# Swaps in a minibinder against a Streptomyces STAS domain-containing protein

Target: MDRQTVGSVNRGRLRVGVRTEGRSEIVTVAGELDHHTAELLRAPLDDALEQGRARLVIDCSQLEFCDSTGLNVLLGARLKAEAAGGGVHLVSMLPVVARVFEITGADAVFTVHGSMEDALTD

Starting binder: SEEEEKKEEDRKLLKRVFSNPANLNFLITAVKAKVKKAVKERVKELSDEELREIIRKRYDEFIEKYFGLESEDGKALRKEVEKNIDLIVKIVRQ

A model of the two together, with the target as the first chain:
């Protein structure tokens, strides 16, 4: 439990996990996605695309915040994935991030699902 | 009122989202998507000035809703839109 108790040290940190499910590359994001942490997400997304895995599913169920830099990382991944014949699917956004998407207009830019099941069957 | 509190919470949230140097690329993309939805296939038939007016209208609606057109933040955002208006027109036409 050591690292879970240091909130001030971890406030800007983003944790990224990657797994394959069927034809989809599932990228799990936890924490805050901003200009300090954006490369932690950009790198694994680029790596998946270089490996030919163009169907990217971003599990946002633990994503607590997303600023404009984070939105641009997601946009870049969408453009690269679509150029490779796939796409980006965002899943299970928490209320704060969902509100960010609504007030910035990002909900018109990205494909968003309420559940992982919907994203995997699309 | 609860509506005033919600708008203030949204305003604070939006300031956090754009608190770092403005990322013009995403703003352009989001407006492009909204303008294309509004004009659909007629975008190539519209003049530059007609597109500027549609873009101004969409940004004014956004600014009024979350900042107020008369606020200092609202005035600054409106000025930034005007500074970049022709770049935004170019992107919308792509």
């Amino acid at each position: 439990m050591d690292r879970q108790t240091v909130g001030s040290v971890n406030r800007g940190r983003l944790r990224v996990g990657v797994r394959t499910e069927g034809r989809s590359e599932i990228v799990t994001v936890a924490g805050e996605l901003d200009h300090h942490t954006a490369e932690l997400l950009r790198a694994p997304l680029d790596d998946a695309l270089e490996q030919g895995r163009a169907r990217l599913v971003i599990d946002c169920s633990q994503l607590e915040f997303c600023d404009s830099t984070g939105l641009n990382v997601l946009l870049g991944a969408r453009l690269k994935a679509e150029a490779a014949g796939g796409g980006v699917h965002l899943v299970s956004m928490l209320p704060v991030v969902a509100r960010v998407f609504e007030i910035t207009g990002a909900d018109a830019v990205f494909t968003v699902h309420g559940s992982m099941e919907d994203a995997l069957t699309d | 009122s609860e509506e005033e509190e919600k708008k203030e919470e949204d305003r604070k949230l939006l300031k956090r989202v754009f608190s770092n140097p403005a990322n013009l690329n995403f703003l352009i993309t989001a407006v492009k998507a909204k303008v294309k939805k509004a004009v659909k296939e007629r975008v190539k038939e519209l003049s530059d000035e007609e597109l500027r007016e549609i873009i101004r209208k969409r940004y004014d609606e956004f600014i009024e809703k979350y900042f107020g057109l008369e606020s200092e933040d609202g005035k600054a955002l409106r000025k930034e839109v005007e500074k970049n208006i022709d770049l935004i027109v170019k992107i919308v036409r792509q």

All structures and outcomes here are computed predictions rather than measurements, and real binding may differ.

## Phe26→Val, Ala33→Trp, Tyr66→Glu

Binder Phe26 rests on target Leu71, Ala106, Val109 and Phe110. Ala33 grazes target Ala108 and Val109, and Tyr66 meets target Ile103. With only these swaps, would predicted binding remain the same?

Result: No, it would decrease. No reliable pose emerges, possibly because two aromatic contacts are given up.

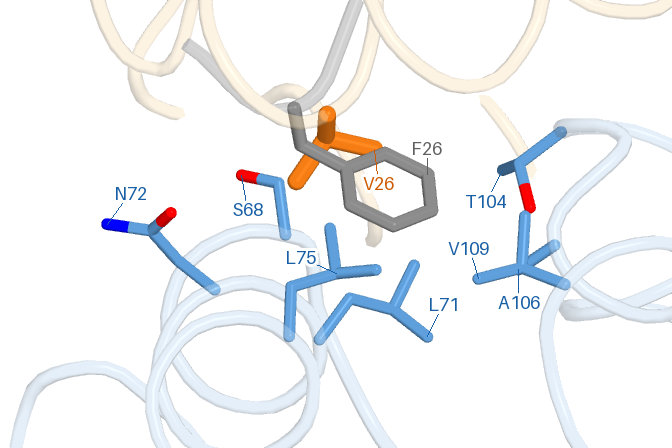
Phe26→Val (old side chain gray, new orange) near target Leu71 and Val109 (blue). These views use one predicted model apiece and draw its polar contacts as dashes; a bond that most other predictions lack is treated as absent in the text.

## Phe26→Ile, Val35→Ile, Asp73→Glu

Of these binder residues, only Phe26 steadily touches the target. Are the swaps likely to make the modelled binder stickier?

Result: Yes, likely stickier, and this becomes the running best. Ile26 keeps target Leu71, Ala106 and Val109 and trades Phe110 for Leu75. It may fit this nonpolar patch better, though the other swaps could contribute.

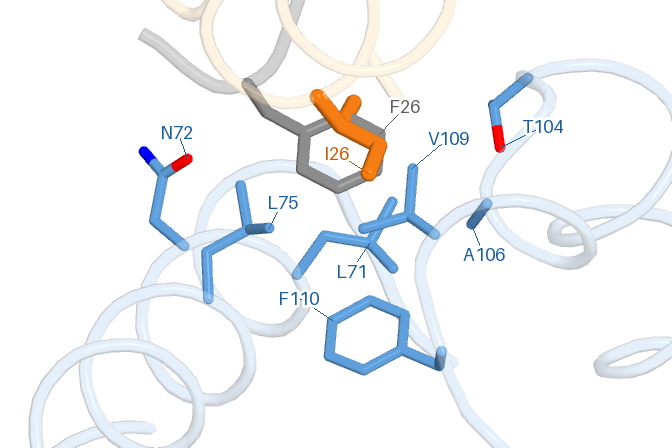
Phe26→Ile near target Leu71, Leu75 and Val109.

## Ile26→Lys, Thr29→Val, Tyr66→Lys

Binder Ile26 occupies that patch, while Thr29 and Tyr66 touch target Val109 and Ile103, respectively. Will these swaps let the modelled binder engage more strongly?

Result: No, far less strongly, with no dependable pose. Placing lysine charges against nonpolar surfaces is a likely cost.

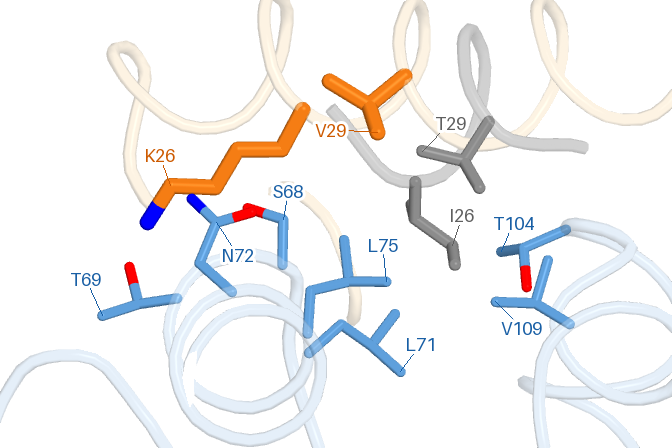
Ile26→Lys and Thr29→Val, overlaid on the earlier pose, near target Leu71 and Val109.

## Thr29→Tyr

Binder Thr29 reaches only target Val109. Should we expect tyrosine to leave predicted binding intact, or change it?

Result: Change it, much for the better, giving a new running best. Tyr29 spans target Leu75, Leu79 and Val109. Its ring probably covers nonpolar surface that threonine is too short to reach.

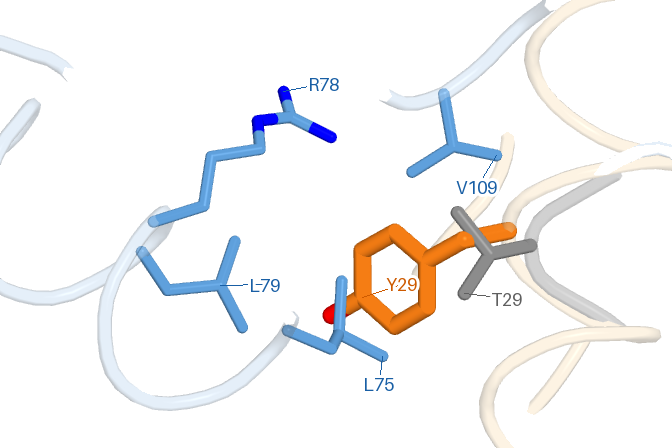
Thr29→Tyr near target Leu75, Leu79 and Val109.

## Leu14→Glu

Leu14, in the binder's first helix, lies against target Ile103. Is predicted binding preserved with glutamate?

Result: No, it is greatly reduced, and the binder cannot be reliably placed. Burying a carboxylate against isoleucine probably strips away water without supplying a polar partner.

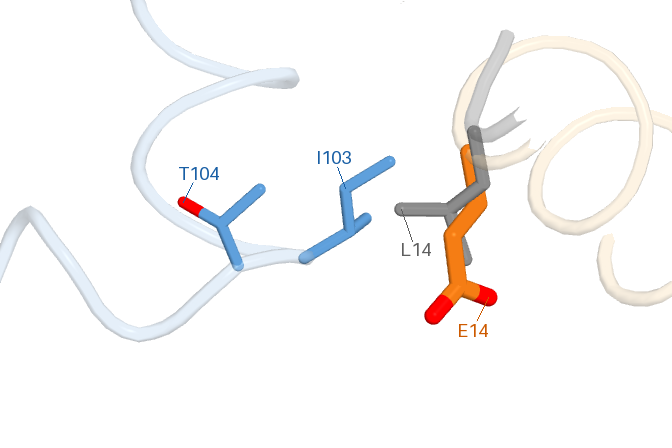
Leu14→Glu near target Ile103 and Thr104.

## Val17→Ile, Ile26→Leu, Tyr66→Leu

Binder Val17 nestles among target Phe65, Asp67, Ser68 and Val100, its backbone hydrogen bonding to Ser68. Ile26 fills the target's Leu71 patch, and Tyr66 touches target Ile103. How does predicted binding shift, if at all?

Result: It shifts sharply downward, leaving the pose uncertain. All three replacements are nonpolar, which suggests that shape matters too.

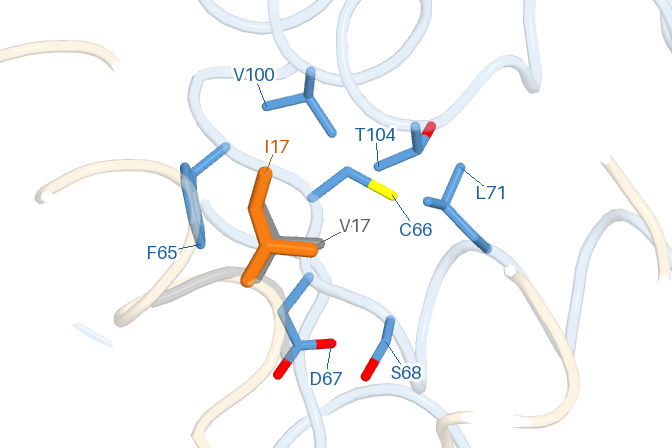
Val17→Ile near target Phe65, Ser68 and Val100.

## Lys6→Gln

Binder Lys6 sits near target Arg99, another positive charge. If glutamine were the only difference from the running best, would predicted binding remain the same?

Result: Yes, about the same, and the swap is not kept. Gln6 only brushes target Arg99, so any repulsion it relieves seems minor.

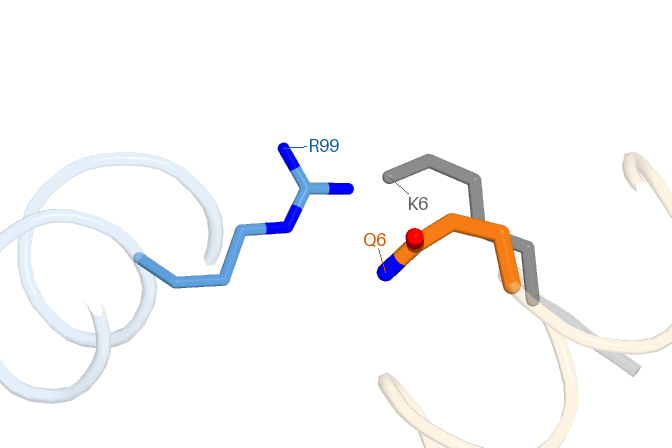
Lys6→Gln near target Arg99.

## Asn23→Asp, Ile26→Leu, Tyr29→Leu

Binder loop residue Asn23 hydrogen bonds to target Ser68, Thr69 and Asn72, while Ile26 and Tyr29 cover the nonpolar patch. Is this variant likely to be stickier in the prediction?

Result: No, likely far less sticky. Asp23 bonds only to target Asn72, perhaps because its side chain cannot donate hydrogen bonds. Leu26 shifts to target Ser68 and Leu71, and Leu29 loses target Leu75 and Leu79. Any of these could matter.

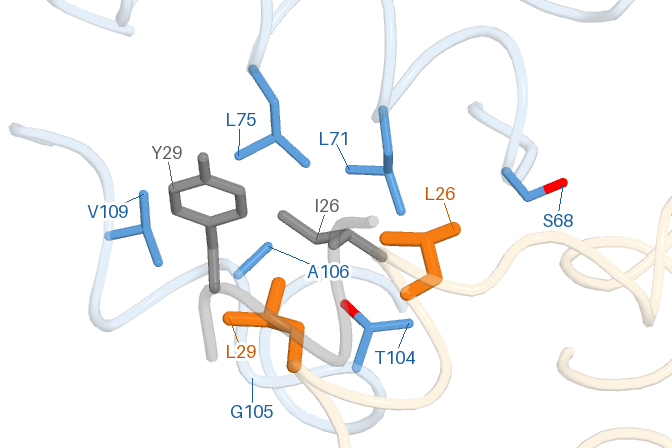
Ile26→Leu and Tyr29→Leu near target Leu71, Leu75 and Val109.

## Lys6→Gln, Val39→Phe

Binder Lys6 neighbors target Arg99, and Val39, in the second helix, has no steady target contact. Will this pair let the modelled binder engage more strongly?

Result: Yes, more strongly, and both join the running best. Binder Asn25 gains a hydrogen bond to target Asn72. Since Gln6 alone changes little, Phe39 appears to matter, but it stays off the interface and its role is unexplained.

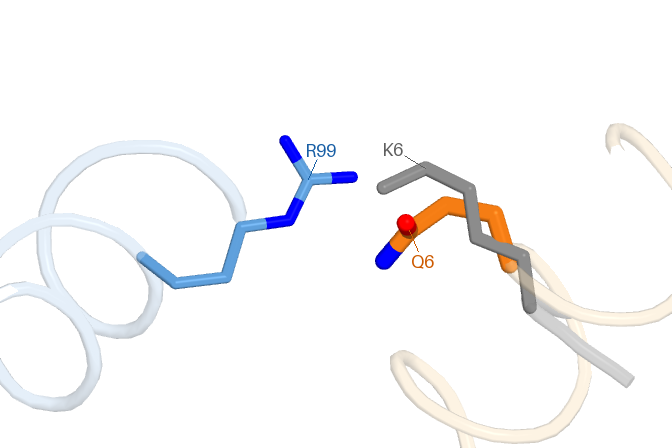
Lys6→Gln beside target Arg99.

## Phe18→Gln, Lys34→Ser

Binder loop residue Phe18 leans on target Ser68 and Thr104, and Lys34 skims target Gly105. Should we expect predicted binding to stay intact, or change?

Result: It changes, much for the worse. Neither new residue holds a target contact, and binder Arg16 loses its salt bridge to target Glu32. The missing ring is the likelier cause, though it is not tested alone.

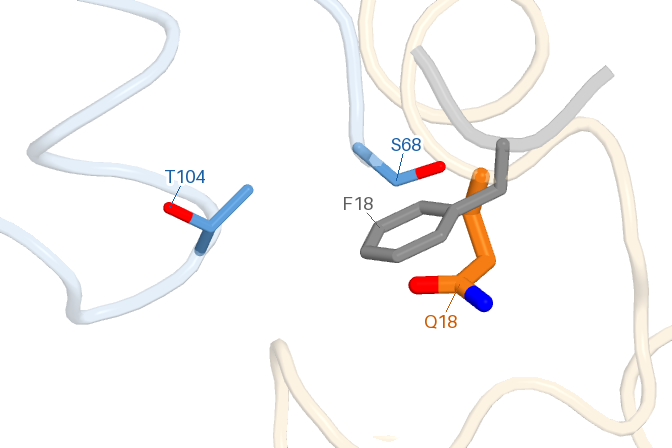
Phe18→Gln near target Ser68 and Thr104.

## Asn25→Thr, Tyr29→Glu, Phe62→Ile

Binder Asn25 bonds to target Asn72, Tyr29 covers target Leu75, Leu79 and Val109, and Phe62 grazes target Ile103. Is predicted binding preserved in this variant?

Result: No, it is greatly reduced. Thr25 loses the hydrogen bond, Glu29 keeps only target Leu75, and Ile62 has no steady contact. A charge probably suits the nonpolar patch poorly.

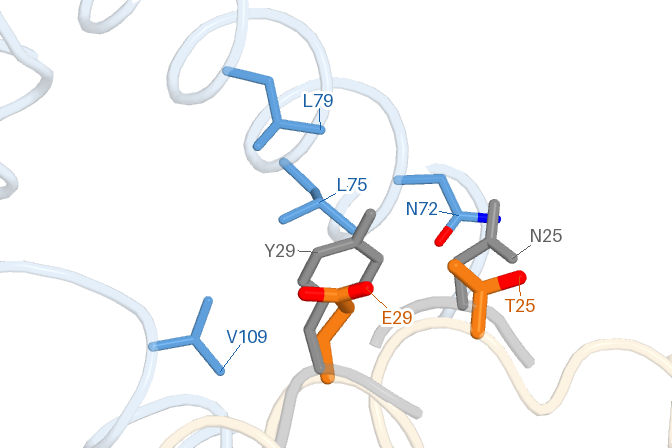
Tyr29→Glu and Asn25→Thr near target Asn72, Leu75 and Leu79.

## Leu24→Ile, Leu77→Met, Asn84→Arg

Leu24 lies in the binder's second helix, and Leu77 and Asn84 in its fifth. None steadily touches the target. How does predicted binding shift, if at all?

Result: It shifts upward, and all three join the running best. They remain off the interface. Binder Asn23 regains a hydrogen bond to target Ser68 while Asn25 loses its bond to target Asn72, so the contacts offer no clear explanation.

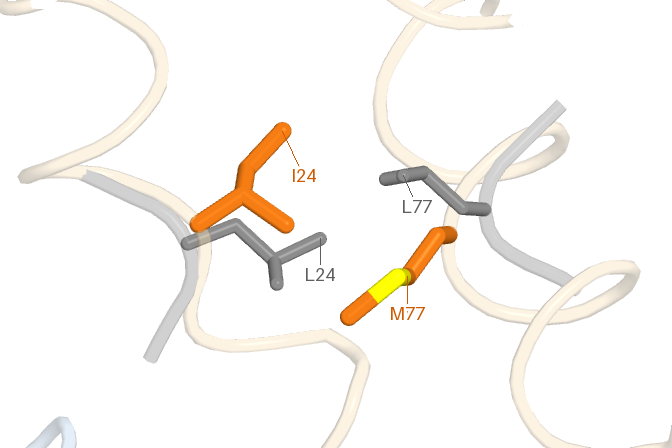
Leu24→Ile and Leu77→Met, with no target residue close enough to draw.

## Ala30→Gly, Lys36→Arg, Met77→Leu

Binder Ala30 sits against target Gly105, while Lys36 and Met77 lack steady target contacts. With only these swaps, would predicted binding remain the same?

Result: No, it would decrease. Gly30 merely brushes target Gly105 and Val109, and the other two stay clear. Losing the methyl group may loosen both the packing and the helix, though glycine is not tested alone.

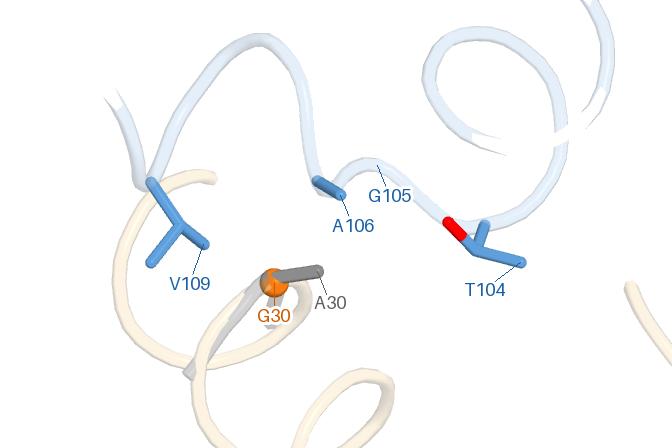
Ala30→Gly near target Gly105 and Val109.

## Val17→Ile, Arg42→Lys

Binder Val17 touches target Phe65, Asp67 and Val100 and bonds through its backbone to target Ser68. Arg42 has no steady target contact. Is the modelled variant likely to be stickier?

Result: No, likely far less sticky. Ile17 keeps target Phe65 and Val100 but loses Asp67 and both Ser68 bonds, while Lys42 stays clear. The extra carbon may push the backbone out of bonding range.

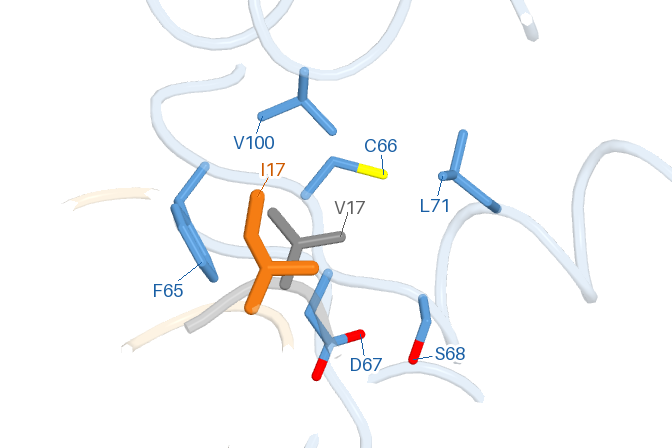
Val17→Ile near target Phe65, Asp67 and Ser68.

## Ala30→Arg

Binder Ala30 presents its methyl group to target Gly105. Will arginine let the modelled binder engage more strongly?

Result: No, less strongly. Arg30 hydrogen bonds to the target's Ile103 backbone and touches its Thr104, but binder Ile26 loses target Ala106, Val109 and Phe110. The long side chain seems to disturb a close fit that suits alanine.

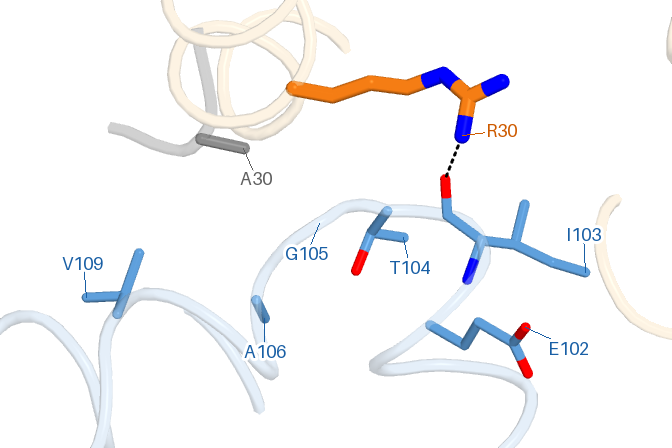
Ala30→Arg near target Ile103, Thr104 and Gly105.

## Asp10→Trp, Arg16→Lys, Asn25→His

Binder Asp10 forms a salt bridge with target Arg99 and touches target Ile103. Arg16 rests on target Phe65, and Asn25 skims target Asn72 and Leu75. Should we expect predicted binding to stay intact, or change?

Result: It changes, much for the worse, with no trustworthy pose. Replacing the salt bridge with a bulky ring is one plausible cause.

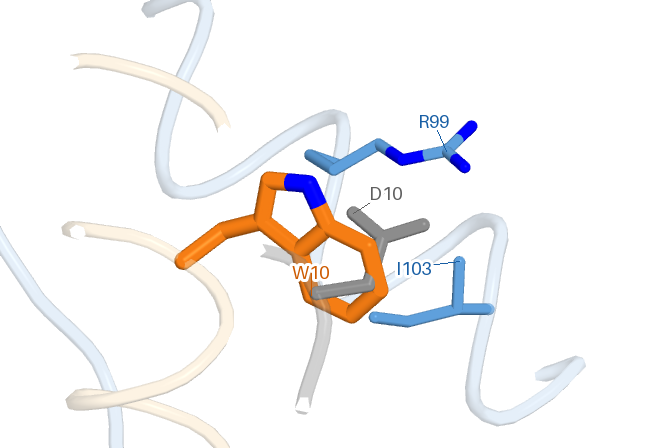
Asp10→Trp, overlaid on the earlier pose, near target Arg99 and Ile103.

## The overall best design

The best design carries Lys6→Gln, Leu24→Ile, Phe26→Ile, Thr29→Tyr, Val35→Ile, Val39→Phe, Asp73→Glu, Leu77→Met and Asn84→Arg. It is predicted to bind far better than the starting binder.

Final binder: SEEEEQKEEDRKLLKRVFSNPANINILIYAVKAKIKKAFKERVKELSDEELREIIRKRYDEFIEKYFGLESEEGKAMRKEVEKRIDLIVKIVRQ

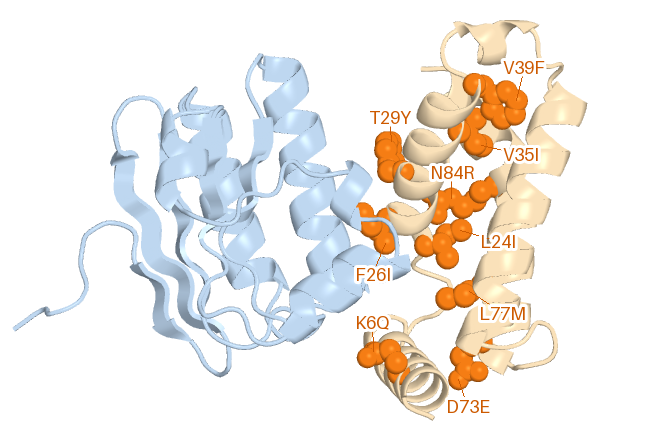
The final complex, with the target pale blue, the binder pale orange and the swapped side chains as orange spheres.

## What this target wants from a binder

The predictions favor covering two nonpolar areas. Target Leu71, Leu75, Leu79, Ala106, Val109 and Phe110 suit a branched isoleucine at binder position 26 and a tyrosine ring at 29, the clearest single gain. Target Phe65, Val100, Ile103 and Thr104 suit the binder's aliphatic Leu13, Leu14, Val17 and Leu27 and aromatic Phe18 and Tyr66.

The favored designs also keep three polar links: binder Asp10 to target Arg99, the binder's Val17 backbone to target Ser68, and binder Asn23 to target Ser68 and Asn72. Where the fit looks tight, they keep binder Val17 and Ala30.

The predictions argue against glutamate at binder position 14 and arginine at 30. From combined swaps, and so less certainly, they also disfavor charges at 26, 29 and 66, isoleucine at 17, leucine at 26, glycine at 30 and removal of the ring at 18. Swaps away from the interface can improve predicted binding, even where the contacts do not show why.